Substitutions in a minibinder against methylated-DNA--protein-cysteine methyltransferase

A phenylalanine in a surface loop marked the binding site on the target, methylated-DNA--protein-cysteine methyltransferase, a DNA repair protein from Pseudomonadota. Beside that loop, a helix presented nonpolar side chains along with a lysine and a glutamate.

Target sequence: MSETSTKTSEPCVYQYLASPLGKLTLVASDSALHSILWPDVLQTSKAMKKILALEPSKNHPVCSRTALQLNQYFRGERISFEIPLVLKGTAFQKEAWEVLMDIPYGCTLSYQEQAIRIGGKEKVRAVGRANGANPIPIIVPCHRVLGKFGALTGFAGGLKTKAYLLELESTR

Starting 80-residue minibinder: DEEADRRLLAEADRFNDKVQDLFFDALDAGDADLMRYYIGRLKTLIERMEARGLDGSEDAALLRYYFRAFRKLLAAKLAQ

Modelled complex:
């Protein structure tokens, strides 16, 4: 005899992916990818403890599809992703992230150009903070935004990772 | 020699931490000779890392990014 089911919060799992950037952590629900976390170099945070409390997986469908496509991307075989995403954030953060998703593979914008597309040059610092809060880096390509004169600034994965991704996208 | 590799990686890491600020200070001052100096330091480190098989490292990737970006800026400055 089954009971009437009730809607519950969407559960997530995590799954590791070995990569040229180290061990990435993929976080997904049944319906979508929620996060990509950079390697454990920053692991002592509360955020990492919360991720490790999730159910681990080795064969989750969304995580496995993401891993396949990321492996193709790192090999230079893929320039765009076909993964359902859930982007949780403020309205401003989502606007900033949507501009990122419009930047083509191998192309870049400045923070000022991103800010202009969202509503004006005065938003440059807020755009930088929004890009730093990007929950799904690489697929939402915050690495494609540069400072004035091509300066590398502000990147949650570190400037070495940012340079690596830019170089990968410039050499096919 | 793993210790030599670790020392070179550490040297690259330290230079990577400061070279962008140093280069832009030189650019703002209009000091093309100092700009060339930092580009030369990048080139030398890149070559030393390549000679030891460390060119696949993230440290080397960042050095190469700065090298290419700074050469473009110097060229643009000289053409003004």
């Amino acid at each position: 005899m089954s009971e009437t089911s009730t809607k519950t919060s969407e559960p997530c799992v995590y799954q590791y992916l070995a990569s040229p950037l180290g061990k990435l952590t993929l976080v997904a629900s049944d319906s979508a990818l929620h996060s990509i976390l950079w390697p454990d170099v920053l692991q002592t945070s509360k955020a990492m403890k919360k991720i490790l409390a999730l159910e681990p997986s080795k064969n989750h469908p969304v995580c496995s599809r993401t891993a396949l496509q990321l492996n193709q991307y790192f090999r230079g075989e893929r320039i765009s992703f076909e993964i359902p995403l859930v982007l949780k954030g403020t309205a401003f953060q989502k606007e900033a992230w949507e501009v990122l998703m419009d930047i083509p593979y191998g192309c870049t914008l400045s923070y000022q150009e991103q800010a202009i597309r969202i509503g004006g040059k005065e938003k440059v610092r807020a755009v930088g903070r929004a890009n730093g809060a990007n929950p799904i880096p690489i697929i939402v390509p915050c690495h494609r935004v540069l400072g004035k004169f091509g300066a590398l600034t502000g990147f949650a994965g570190g400037l070495k990772t940012k340079a690596y991704l830019l170089e990968l996208e410039s050499t096919r | 020699d793993e210790e030599a590799d670790r020392r070179l990686l550490a040297e690259a890491d330290r230079f990577n931490d400061k070279v962008q600020d140093l280069f832009f200070d030189a650019l703002d001052a209009g000091d093309a000779d100092l700009m060339r100096y930092y580009i030369g330091r990048l080139k030398t480190l890149i070559e030393r890392m390549e000679a030891r098989g460390l060119d696949g490292s993230e440290d080397a990737a960042l050095l190469r990014y700065y090298f290419r970006a700074f050469r473009k800026l110097l060229a643009a400055k000289l053409a003004q």

Effects on binding were assessed by computer, so all structures and outcomes were predictions rather than measurements. The binder used helices 1 and 3 to meet the target's loop (Phe149 to Leu152) and helix (Leu159 to Glu167). Each design was made from and compared with the reference, meaning the best design so far, and its substitutions were carried forward only if it became the new reference.

(1) L73F replaced a leucine in binder helix 3 that rested against target Phe149. After this substitution, the binder was predicted to bind far more loosely. No reliable complex emerged, so crowding by the larger ring remained only a possible explanation.

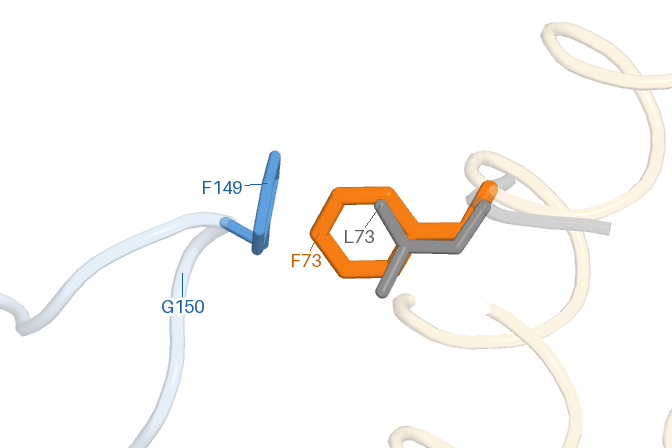
L73F near target Phe149 and Gly150, with the old side chain in gray, the new one in orange and target residues in blue. Here and below, any dashes link polar atoms that lie close in one sampled model; some don't hold up in repeat predictions, and the text doesn't count them.

(2) A61M lengthened a helix 3 alanine that lay against target Tyr164. In predicted binding, this design was inferior to the reference. The binder could not be placed with confidence, perhaps because a space suited to a methyl group did not accommodate methionine.

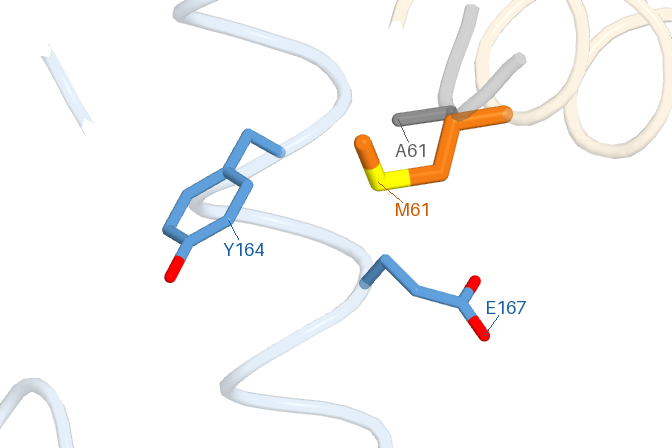
A61M with target Tyr164 and Glu167.

(3) A69T changed a helix 3 alanine that had no consistent contact with the target. The computed effect on binding was favorable, and this design became the reference. Thr69 lightly touched target Phe149 and Gly150, suggesting that a modestly larger side chain helped fill a gap beside the loop.

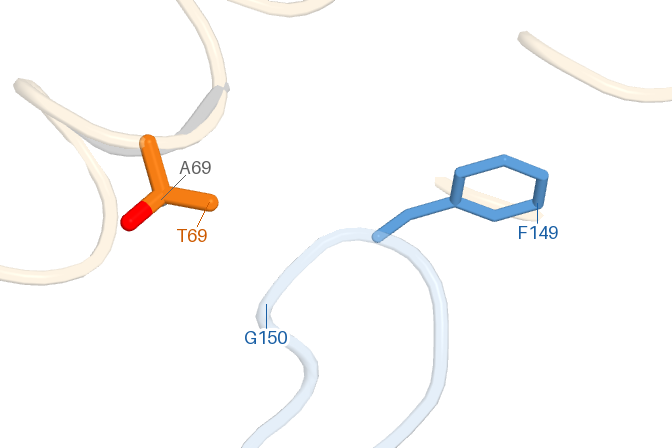
A69T beside target Phe149 and Gly150.

(4) F24M removed a helix 1 ring that lay against target Phe149 and Ala151. Modelled binding after the substitution was greatly reduced. Met24 only grazed Phe149, and binder Glu58 lost a hydrogen bond to target Thr161. The flexible chain probably covered the loop less well, particularly at Ala151.

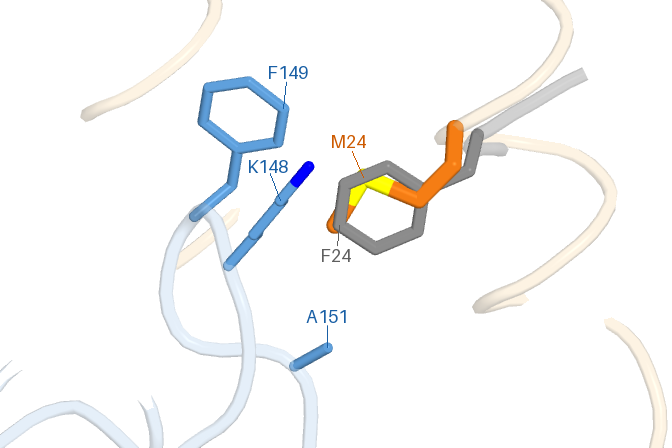
F24M with target Lys148, Phe149 and Ala151.

(5) A61L, L62Y and T69V altered helix 3 together. Ala61 had contacted target Tyr164, Leu62 had nestled against Leu159, Lys160 and Ala163, and Thr69 had brushed Phe149 and Gly150. The variant was predicted to associate far less readily than the reference. It gave no dependable bound structure. Added bulk against the target helix was a plausible cause, although no substitution was isolated.

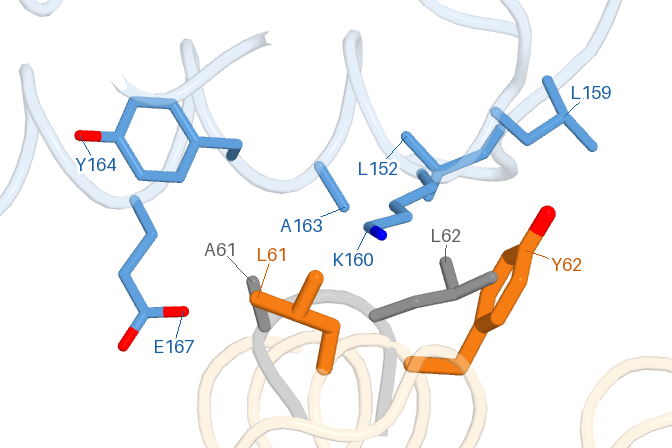
L62Y and A61L with target Leu152, Leu159, Lys160, Ala163, Tyr164 and Glu167.

(6) E58W replaced a helix 3 glutamate that contacted target Leu21, Lys160 and Tyr164 and hydrogen-bonded to Thr161. Under this substitution, predicted affinity moved downward. Trp58 still met target Leu21 and Lys160 but lacked the Tyr164 contact and the hydrogen bond. The bulky indole may have fitted poorly beside Tyr164.

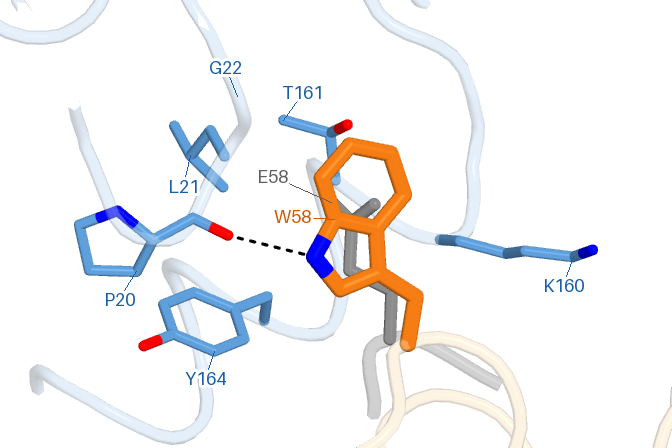
E58W with target Leu21, Lys160, Thr161 and Tyr164.

(7) D59S removed a helix 3 aspartate that lay against target Lys160 and formed a salt bridge with it. After D59S, the binder was expected to bind more tightly, and this design became the reference. Ser59 scarcely reached Lys160, so the contacts did not explain the gain. With binder Asp13 and Glu58 also near that lysine, the charge may have been dispensable.

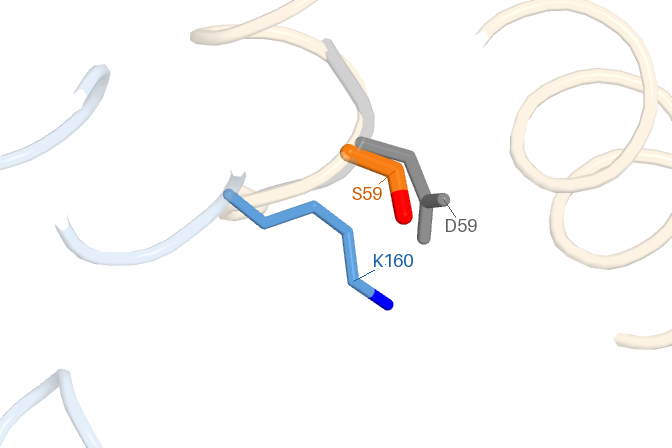
D59S beside target Lys160.

(8) L27M in helix 1, L34R in helix 2 and L73N in helix 3 were combined. Of these leucines, only Leu73 had consistently touched the target, at Phe149. In modelled binding, the design was far superior to the reference and replaced it. Met27 settled against Phe149, Asn73 hydrogen-bonded to the Phe149 backbone, and Arg34 made no lasting contact. Pairing nonpolar contact with a backbone hydrogen bond may have helped, but the individual contributions were not separated.

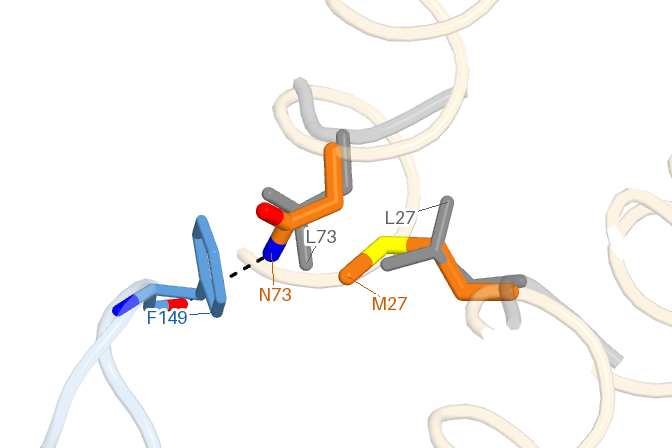
L73N and L27M around target Phe149.

(9) M27F, R64Q and Y66R changed the methionine against target Phe149, a helix 3 arginine salt-bridged to Glu167, and a helix 3 tyrosine that grazed Leu152 and Leu159. Their predicted effect on binding was unfavorable. Phe27 still met Phe149, while Gln64 only brushed Glu167 and Arg66 skimmed Leu159. Binder Tyr65 gained contact with Glu167, and Thr69 lost contact with Gly150. Neutral glutamine could not preserve the salt bridge, which was one possible cause.

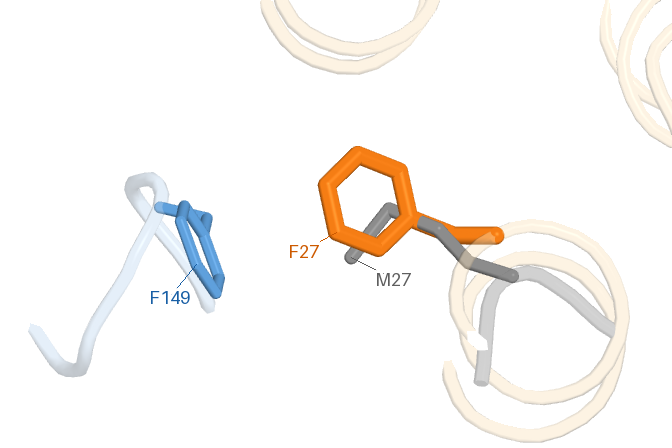
M27F beside target Phe149.

(10) F24L, L62I and Y66S were made together. Phe24 had covered target Phe149 and Ala151, Leu62 had met Leu159, Lys160 and Ala163, and Tyr66 had lightly touched Leu152 and Leu159. Computed binding afterward was sharply reduced. With no trustworthy placement of the binder, the loss could not be traced to any one substitution.

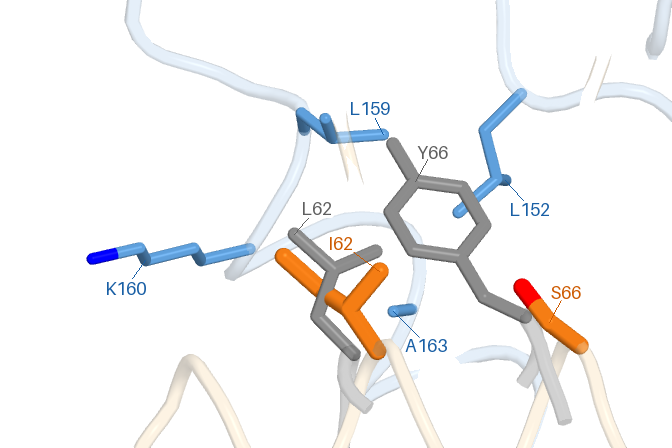
L62I and Y66S with target Leu152, Leu159, Lys160 and Ala163.

(11) E58P, F67R and T69I all fell in helix 3. Glu58 had engaged target Leu21, Lys160, Thr161 and Tyr164, Thr69 had rested on Gly150, and Phe67 had no regular target partner. The variant was expected to associate much less readily than the reference. Its bound arrangement was uncertain, leaving no contacts to explain the result.

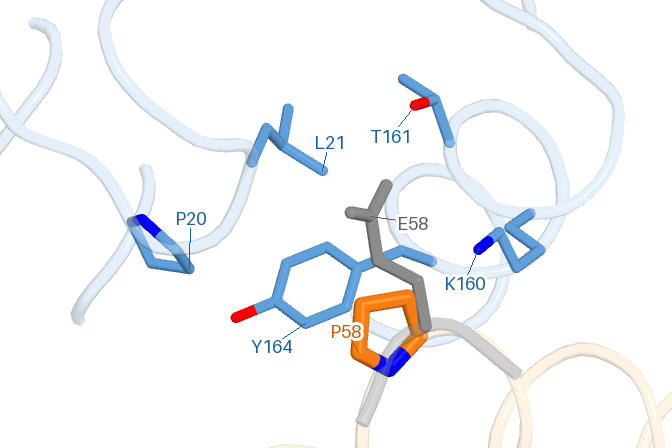
E58P with target Pro20, Leu21, Lys160, Thr161 and Tyr164.

(12) Q20D replaced a helix 1 glutamine that lay against target Ala151 and Leu152 and hydrogen-bonded to the Leu152 backbone. Under Q20D, predicted affinity fell steeply. Asp20 made no persistent contact, and binder Phe24 lost touch with Ala151. Aspartate was probably too short, and it lacked the amide that lets glutamine donate a hydrogen bond.

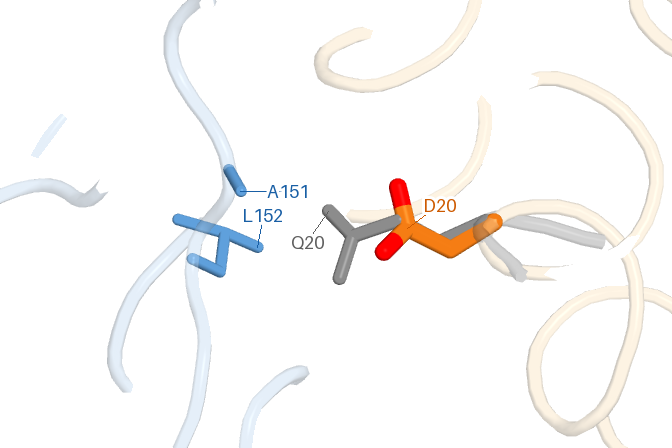
Q20D beside target Ala151 and Leu152.

(13) E58W, S59Q and T69D replaced the glutamate bonded to target Thr161, the serine grazing Lys160 and the threonine against Gly150. After these substitutions, the binder was predicted to bind far more loosely. No convincing complex was obtained. E58W had been unfavorable alone and probably contributed, but the roles of the other two were unresolved.

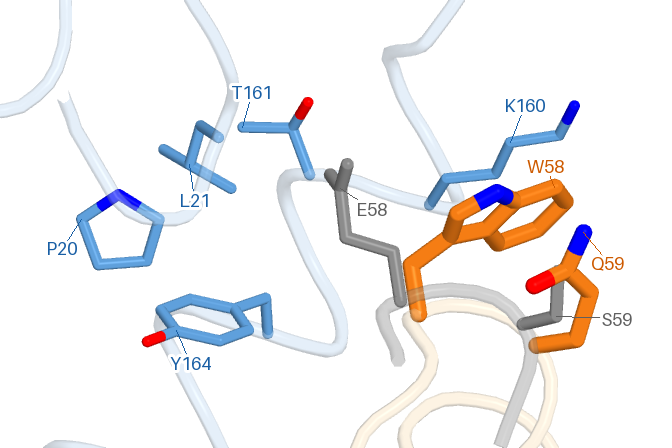
E58W and S59Q with target Leu21, Lys160, Thr161 and Tyr164.

(14) L62F put a ring in place of the leucine seated against target Leu159, Lys160 and Ala163. In computed binding, the design was far inferior to the reference. Phe62 kept those partners, and both it and binder Tyr66 pressed against Leu152. However, binder Asp13 no longer lay closely against Lys160, and Glu58 lost its bond to the Thr161 backbone. The ring may have displaced neighboring parts of the interface.

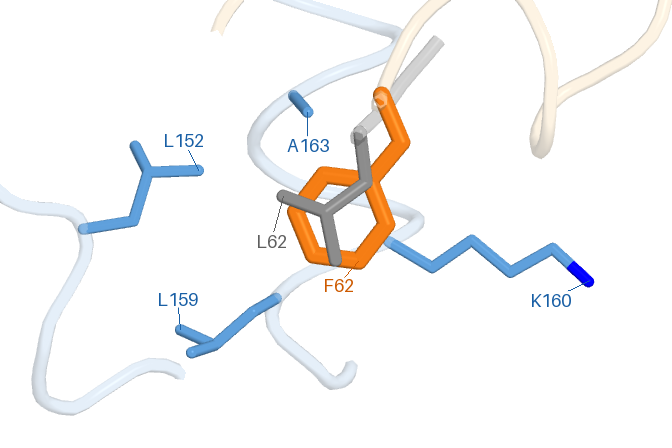
L62F with target Leu152, Leu159, Lys160 and Ala163.

(15) F24L, D31N and E58P changed the ring against target Phe149 and Ala151, a binder loop aspartate with no stable target contact, and the glutamate bonded to Thr161. Together they had little predicted effect on binding, and the reference was kept. Leu24 lightly touched both Phe149 and Ala151, Asn31 gained no partner, and Pro58 retained Lys160 and Tyr164. The Thr161 hydrogen bonds thus appeared nonessential, although opposing effects could have cancelled.

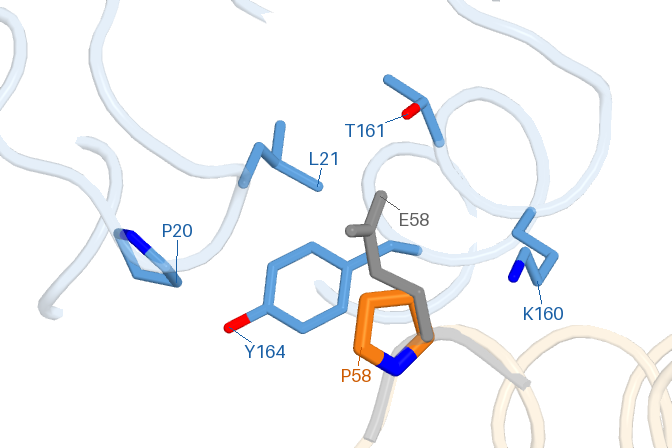
E58P near target Pro20, Leu21, Lys160, Thr161 and Tyr164.

(16) N73Y replaced the asparagine that hydrogen-bonded to the backbone of target Phe149. Predicted binding after N73Y was greatly reduced. Tyr73 kept the bond and leaned on Phe149, and binder Glu58 gained contact with Thr161. However, binder Gln20 lost its close fit to Ala151 and Leu152, as did Phe24 to Phe149. Together with L73F, this suggested that a ring here interfered with helix 1 at the target loop.

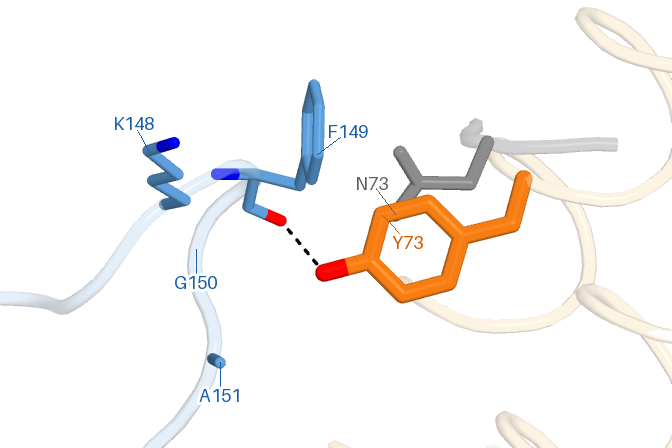
N73Y with target Lys148, Phe149, Gly150 and Ala151.

(17) Y65M replaced a helix 3 tyrosine that hydrogen-bonded to the backbone of target Gly150 and contacted Leu152 and Leu166. The variant was predicted to associate far less readily than the reference. Met65 met Ala163 and Leu166, while binder Gln20 lost its close fit to Leu152 and Ala61 to Tyr164. Tyrosine probably suited this position because its ring and hydroxyl together spanned the target's helix and loop.

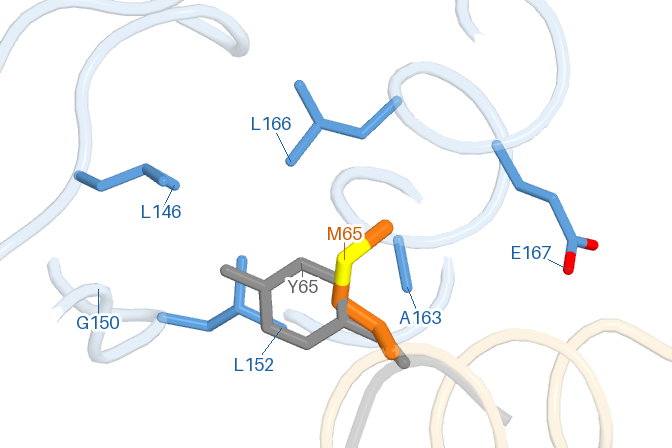
Y65M with target Gly150, Leu152, Ala163 and Leu166.

(18) A61I, R64M and Y66G changed the alanine against target Tyr164, the arginine paired with Glu167 and the tyrosine skimming Leu152 and Leu159. Under these substitutions, modelled affinity dropped sharply. Ile61 reached Ala163, Tyr164 and Glu167, but Met64 and Gly66 held no consistent contacts, and binder Glu58 lost target Leu21 and its bonds to Thr161. Crowding, the missing salt bridge and a helix loosened by glycine could each have contributed.

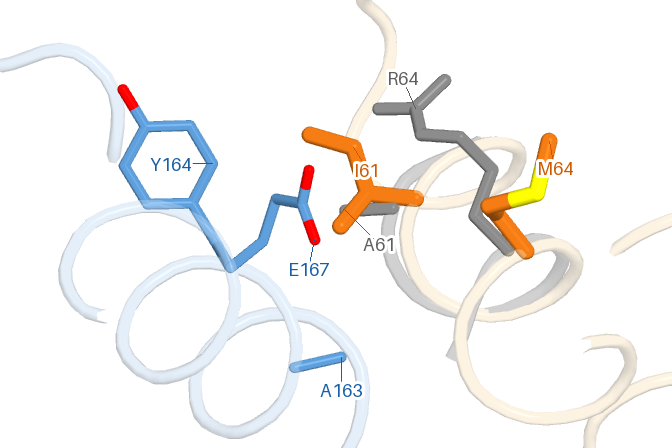
A61I and R64M with target Ala163, Tyr164 and Glu167.

Design 8 was the best overall and was predicted to bind far better than the start, with a confidently modelled interface. It carried L27M, L34R, D59S, A69T and L73N.

Final sequence: DEEADRRLLAEADRFNDKVQDLFFDAMDAGDADRMRYYIGRLKTLIERMEARGLDGSESAALLRYYFRTFRKNLAAKLAQ

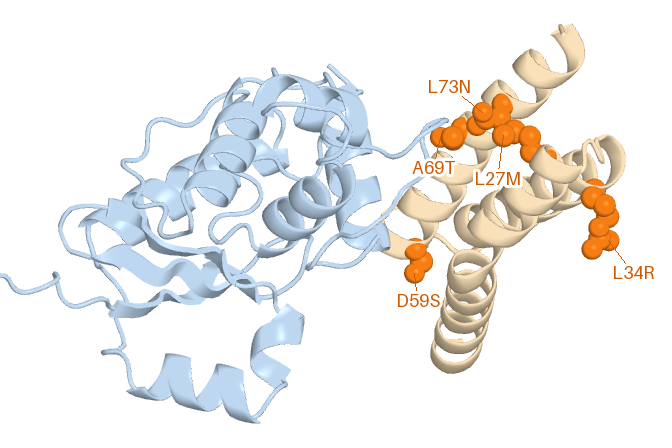
The final complex, with the target in pale blue, the binder in pale orange and side chains that differ from the start as orange spheres.

At the target's Phe149 loop, the predictions favored backbone hydrogen bonds combined with nonpolar contact. Binder Gln20 and Tyr65 supplied both, and Thr69 added a small side chain against Gly150. Phe24 was strongly preferred to methionine, although leucine was tolerated in one combination. Nonpolar Met27 and compact, polar Asn73 were favored as part of a set with Arg34.

Along the target helix, the predictions favored a small residue at binder position 61, leucine at 62 and serine over aspartate at 59. Glutamate at 58 was preferred to tryptophan, with proline tolerated in one setting. The best design also kept complementary charges, with Asp13 facing target Lys160 and Arg64 and Arg68 facing Glu167, though none was tested alone. The predictions argued against shortening Gln20, removing the Tyr65 ring, enlarging Ala61, or placing aromatic side chains at 58, 62 or 73, even where these added local contacts.